# A nanobody against plasmid maintenance system killer protein

Our target is the plasmid maintenance system killer protein from Pseudomonadota.

Target sequence: MIISFRHAGLQAFFETGSKARIRPDHAARLRRILGVLDGASSIEQVRIPGYDLHKLGGNLAEFWSVKVNGNWRVIFRFDAGEVELVDYLDYH

Starting nanobody, numbered sequentially rather than by an antibody scheme: QLQLVESGGGLVQAGGSMRLSCAASGSISSDTMGWHRQAPGKQRELVAAIFSSSEKYDDSVKGRFTISRDNTKNTVYLQMNSLKVEDTAVYYCARYVYSGGSVKKYWGQGTQVTVSS

Co-folded model of the target and the binder:
């Protein structure tokens, strides 16, 4: 279950479908990623071909990353079925 | 300094209803709030969460429990209907505070819910 966002524009997209603060060409991919995250009860349910799921290091060591397009990623914490601090960023 | 106080628990017959309240000492209008429960010998589990305009429920309580929020009273509610013996647990209110990619979870003291057959 997604229970919090770090990215307000992505939160608005999730809740209302507003594309104002996301890239419009990412909308379909983001909707699919968010649907998977919201339905996930284990991290292995997010290990989907093409997502490039991996755990981050350093200051983001408790975060996971999935690929949107190019260098763009959705990152999130995952704890006991809780998907937290969902963020959307250009990671190069 | 943030305090959470649960109330409304007690004994109820199976099939009955009960409403839990969680009063916060500060504004909760922009926070994620949740209800967890811990049955004897089991781990604490998320039951329901509310954030912004969204409500989320564990599958075991969908259609029976409703989380709601009154921001003017800084209070979160859990309406529990069609109660079952397996809903017997200590119910905890939780507030999620996020900062710099970290999360701090604040817990109330809990309120006992006992469902008798």
């Amino acid at each position: 279950m997604i229970i919090s966002f770090r990215h307000a524009g992505l939160q608005a997209f999730f809740e209302t479908g507003s594309k104002a603060r996301i890239r419009p060409d990412h909308a379909a991919r983001l909707r699919r990623i968010l649907g998977v995250l919201d339905g996930a009860s284990s991290i292995e349910q997010v290990r989907i071909p093409g997502y490039d799921l991996h755990k981050l290091g350093g200051n983001l060591a408790e975060f996971w990353s999935v690929k949107v397009n190019g260098n763009w990623r959705v990152i999130f914490r995952f704890d006991a079925g809780e998907v937290e601090l969902v963020d959307y960023l250009d990671y190069h | 300094q943030l305090q959470l106080v649960e109330s409304g628990g007690g004994l109820v017959q199976a099939g009955g209803s009960m409403r839990l309240s969680c009063a916060a000492s500060g504004s909760i209008s922009s926070d994620t709030m949740g209800w967890h429960r811990q049955a004897p010998g089991k781990q604490r589990e998320l039951v329901a969460a509310i954030f912004s305009s969204s409500e989320k429920y564990d599958d075991s309580v969908k259609g029976r429990f409703t989380i709601s929020r009154d921001n003017t009273k800084n209070t979160v509610y859990l309406q529990m209907n069609s109660l079952k013996v397996e809903d017997t647990a200590v119910y905890y209110c939780a507030r999620y505070v996020y900062s710099g990619g970290s999360v701090k979870k604040y817990w109330g003291q809990g309120t006992q819910v006992t469902v008798s057959s």

Every structure here is a prediction, and every effect on binding is computed from those models, not measured.

## The CDR3 loop and its CDR2 neighbours

We begin with G101->Y in the nanobody's CDR3, where glycine only grazes the target's R6, F63, R77 and L85. The variant is predicted to bind much more tightly, and it becomes our reference, the design we build on and compare against. The tyrosine lies against target R6, L60, F63 and I75 and hydrogen-bonds to D87. It probably helps by covering a largely hydrophobic patch that glycine leaves bare.

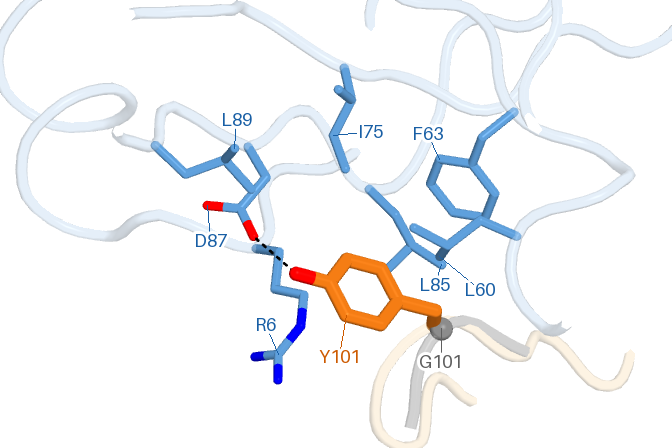
G101->Y, with the old residue in gray, the new side chain in orange and target residues, including R6, L60, F63, I75 and D87, in blue. Throughout, dashed lines are the polar contacts of just the one model drawn; the text goes by what most predictions agree on, which may be fewer bonds.

Next comes F51->Y in CDR2, where phenylalanine rests on the target's I2, I3, S4 and F5. This substitution is predicted to be neutral, so we keep F51. Tyrosine touches the same residues, and its hydroxyl apparently finds nothing useful to do.

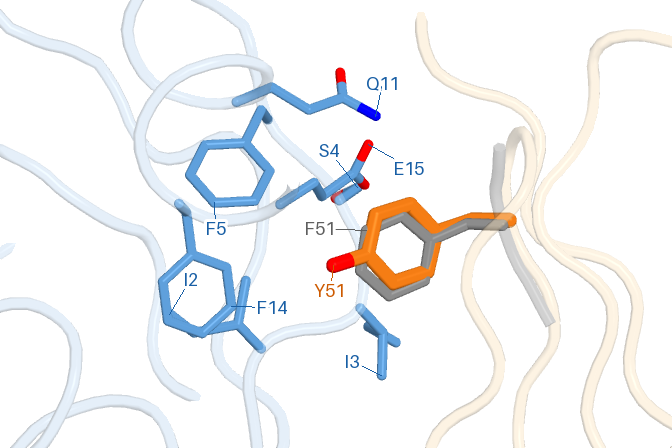
F51->Y beside target residues I2, I3, S4 and F5.

Now consider K105->I in CDR3. The lysine forms salt bridges with the target's D79, E82 and E84, although it also sits near the positive charge of target R77. The prediction is weaker binding, and lysine stays. Isoleucine makes no lasting contact with the target, which suggests that the salt bridges are worth more than any relief from repulsion.

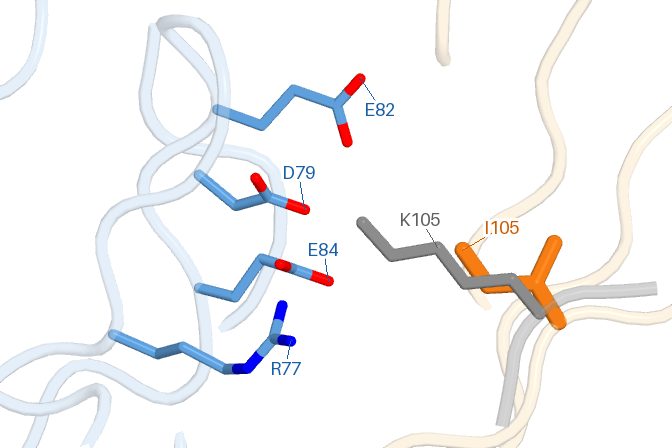
K105->I with the target's R77, D79, E82 and E84.

Back in CDR2, S53->G removes a serine side chain that just brushes the target's E15. Predicted binding hardly moves, and the reference stands. Glycine has no stable partner, and the neighbouring binder S52 loses its hydrogen bond to target Q11, so neither contact seems to contribute much.

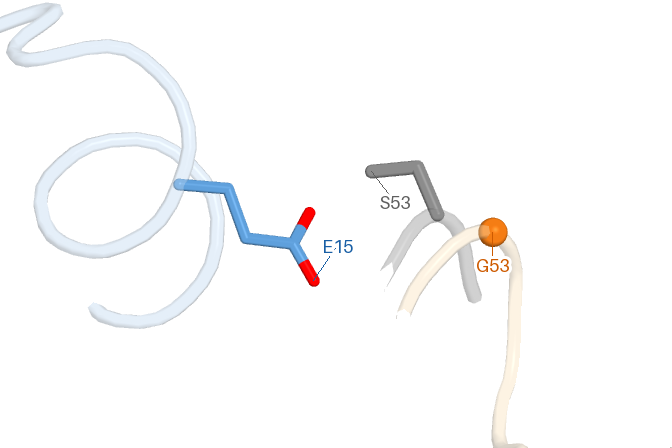
S53->G near the target's E15.

With K105->Y, an aromatic ring replaces the lysine that pairs with target D79, E82 and E84. This step is predicted to be strongly deleterious, and we set it aside. The modelling yields no trustworthy arrangement of the complex, so there are no new contacts to read. Losing the charge is a plausible cause.

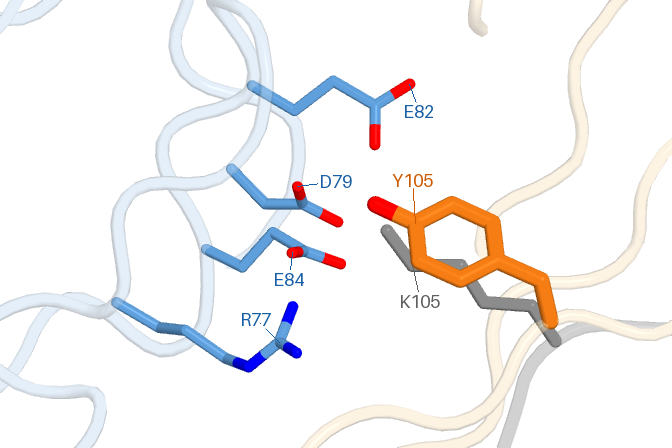
K105->Y, laid onto the reference's pose, with target R77, D79, E82 and E84.

What about K105->N, which offers those same target carboxylates a short, polar amide? The variant is predicted to bind far more weakly than the reference, and it too cannot be placed reliably on the target. Polarity alone apparently does not replace a long, charged side chain. We cannot tell from the contacts why asparagine and tyrosine fare worse than isoleucine.

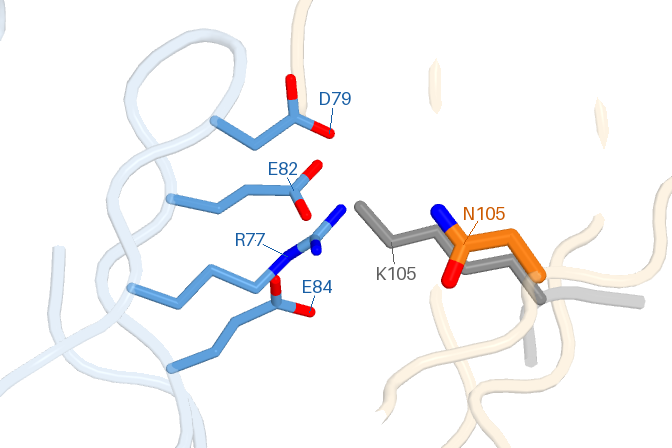
K105->N and the target residues R77, D79, E82 and E84.

The next substitution, Y101->R, changes the tyrosine that covers target R6, L60, F63 and I75 and bonds to D87. It is predicted to be deleterious, so tyrosine remains. Arginine still reaches the target's L60 and F63, but it brings a positive charge close to target R6. That repulsion, together with a poorer match to a hydrophobic surface, is the likely cost.

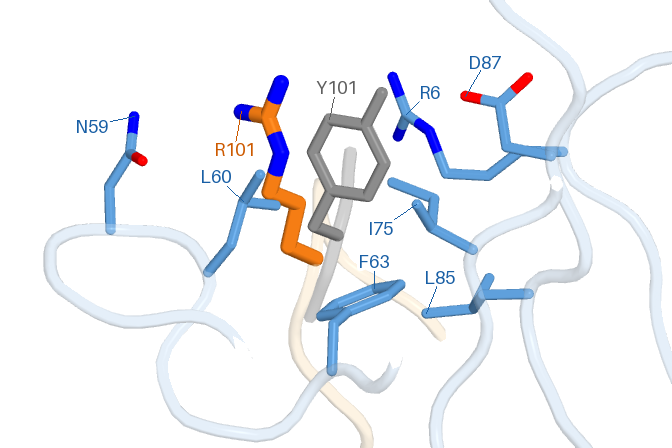
Y101->R among target residues including R6, L60, F63, I75 and D87.

Nearby, Y98->F takes the hydroxyl off a tyrosine that hydrogen-bonds to the target's S4 and E84 and leans on both, as well as on L85. Binding is predicted to weaken, and we keep Y98. Phenylalanine preserves the packing but cannot make those hydrogen bonds. This points to a real role for the hydroxyl, although the model also loses contacts elsewhere, including that of binder Y101 with target I75.

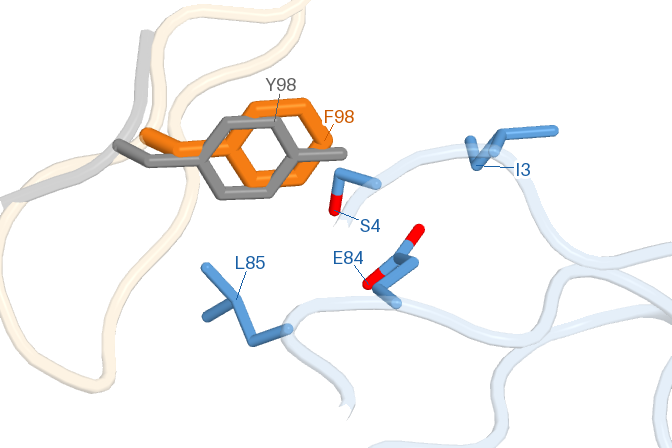
Y98->F alongside the target's I3, S4, E84 and L85.

## Along the target's N-terminus

Let us turn to K56->R in CDR2. Here lysine lies against the target's M1 and F14 and forms a salt bridge with D38. The substitution is predicted to be beneficial, and the reference now carries G101->Y/K56->R. Arginine keeps those contacts and adds a hydrogen bond to the backbone of target I2. Its broad guanidinium group can serve several partners at once, which probably explains the gain.

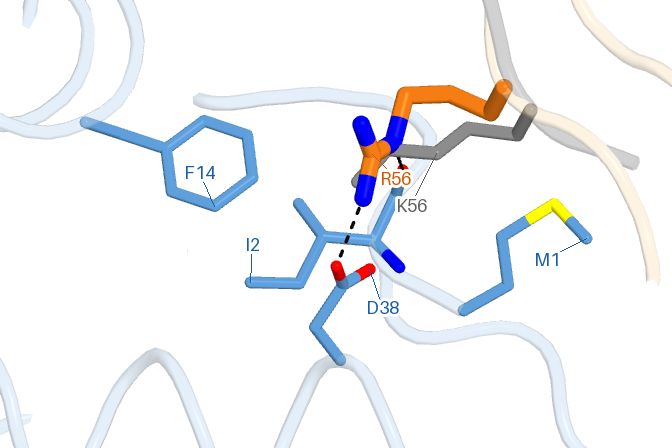
K56->R with target M1, I2, F14 and D38.

In CDR1 we have T32->Y. The threonine sits against the target's I3 and hydrogen-bonds to its backbone. This variant is predicted to bind much more weakly and is not carried forward. No dependable model of the complex emerges, so we can only suppose that the large ring does not fit where threonine approaches the backbone so closely.

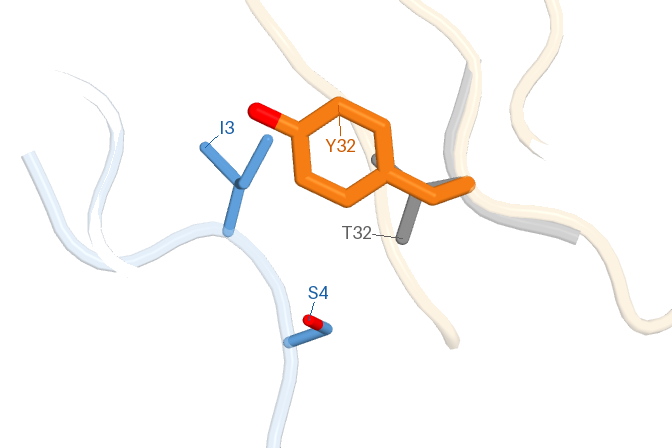
T32->Y, superimposed on the reference's pose, beside target I3 and S4.

## The loops facing the target's R6, E15 and R77

Now take Y101->I. In the current reference, the tyrosine contacts target R6, L60 and F63, with hydrogen bonds to R6 and D87. The predicted effect is neutral, leaving Y101 in place. Isoleucine nestles against the target's R6, N59, L60 and F63 without those bonds. I infer that hydrophobic coverage matters more here than the hydroxyl or the aromatic ring.

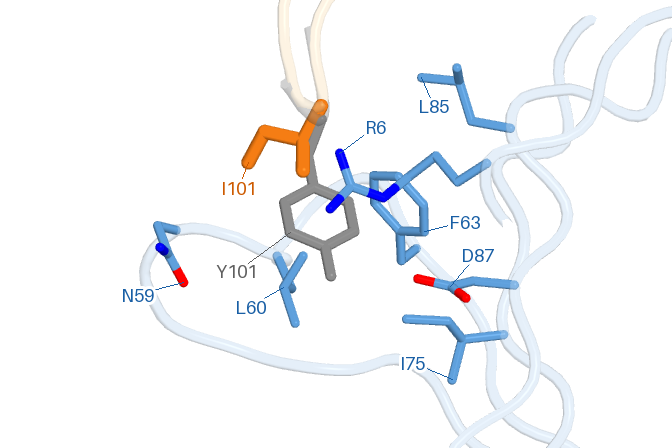
Y101->I with target residues including R6, N59, L60 and F63.

S53->G comes up again, this time with binder R56 present, and the serine is still in only glancing contact with target E15. Once more, predicted binding is essentially unchanged, and we retain serine. Glycine skims the same glutamate, as we might expect of a peripheral position.

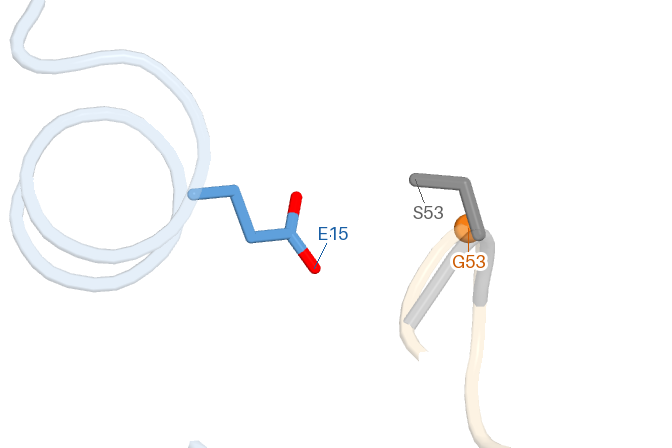
S53->G in the binder carrying R56, next to target E15.

The step V103->L lengthens a CDR3 side chain that rests against the target's R77. It is predicted to be strongly deleterious, so valine stays. Leucine still touches that arginine, but hydrogen bonds disappear between binder H36 and target E82, and between binder Y98 and target E84. The extra bulk may disturb the neighbouring polar contacts, though the local packing alone does not explain so large an effect.

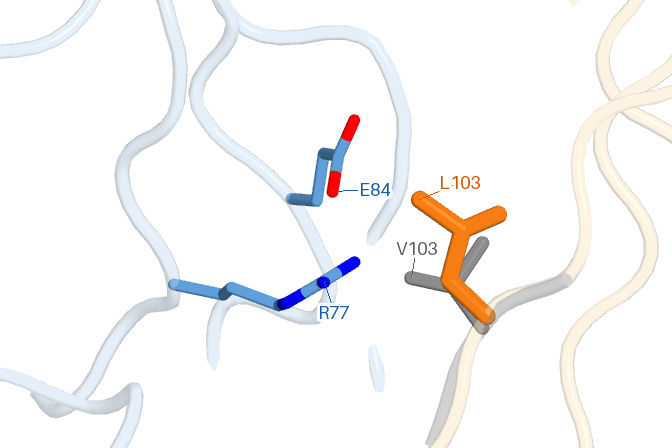
V103->L beside the target's R77 and E84.

With K105->H, an imidazole takes the place of the lysine bridging target D79, E82 and E84. This variant is predicted to bind more weakly, and the reference holds. Histidine makes only faint contact with the target's R77, D79 and E84. Being shorter and mostly uncharged at neutral pH, it presumably cannot sustain the salt bridges, a limitation shared by isoleucine, tyrosine and asparagine.

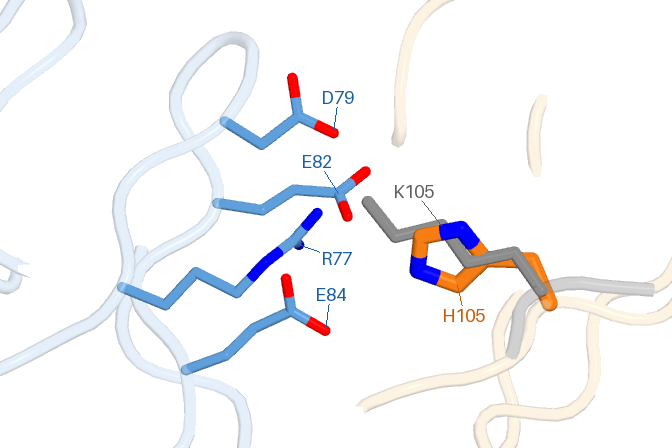
K105->H shown with target R77, D79, E82 and E84.

Then there is G100->P, at a CDR3 glycine whose backbone hydrogen-bonds to the target's R6. The substitution is predicted to be deleterious, and we keep glycine. The backbone bond survives, but binder Y101 loses its bond to target D87, binder V103 leaves target R77, and binder H36 no longer bonds to target E82. Proline's rigid backbone may push the loop into a less suitable shape.

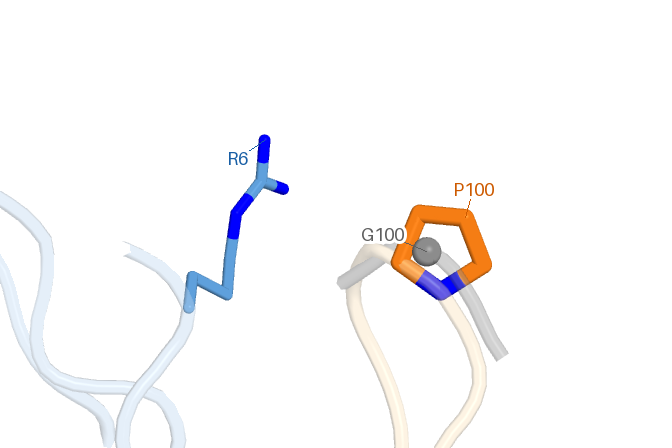
G100->P next to the target's R6.

Y101->W puts a larger ring where tyrosine meets target R6, L60 and F63 and bonds to R6 and D87. It is predicted to be neutral, so the reference is unchanged. Tryptophan spreads over the target's R6, L60, F63 and I75 without the hydrogen bonds. As with isoleucine, a substantial nonpolar surface seems to be enough.

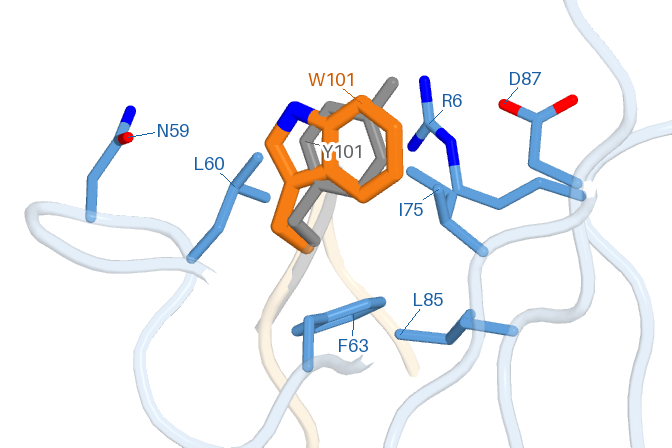
Y101->W amid target residues including R6, L60, F63 and I75.

## The whole interface

The best design overall carries G101->Y/K56->R. It is predicted to bind much more tightly than the starting nanobody, and its interface is modelled with confidence.

Final sequence: QLQLVESGGGLVQAGGSMRLSCAASGSISSDTMGWHRQAPGKQRELVAAIFSSSERYDDSVKGRFTISRDNTKNTVYLQMNSLKVEDTAVYYCARYVYSGYSVKKYWGQGTQVTVSS

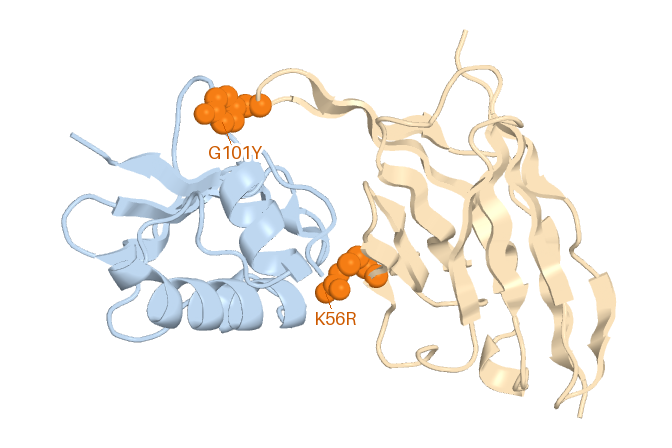
The final complex, with the target in pale blue, the nanobody in pale orange and its Y101 and R56 side chains as orange spheres.

So what does this target want from a binder? Over the target's L60 and F63, the predictions favor a sizeable, uncharged side chain at binder position 101. Tyrosine, isoleucine and tryptophan do about equally well, while glycine and arginine fall short. Opposite the target's acidic residues they favor long, positive side chains: binder K105 for D79, E82 and E84, and binder R56 for D38, with arginine also reaching the backbone of target I2.

Along the target's N-terminal stretch, the models favor the binder's compact T32, either phenylalanine or tyrosine at position 51, and Y98 with its hydroxyl intact. Binder position 53 accepts serine or glycine alike. On these predictions, the things to avoid in the binder are removing the charge at 105, placing a positive charge at 101, adding bulk at 32 or 103, and stiffening CDR3 with proline at 100.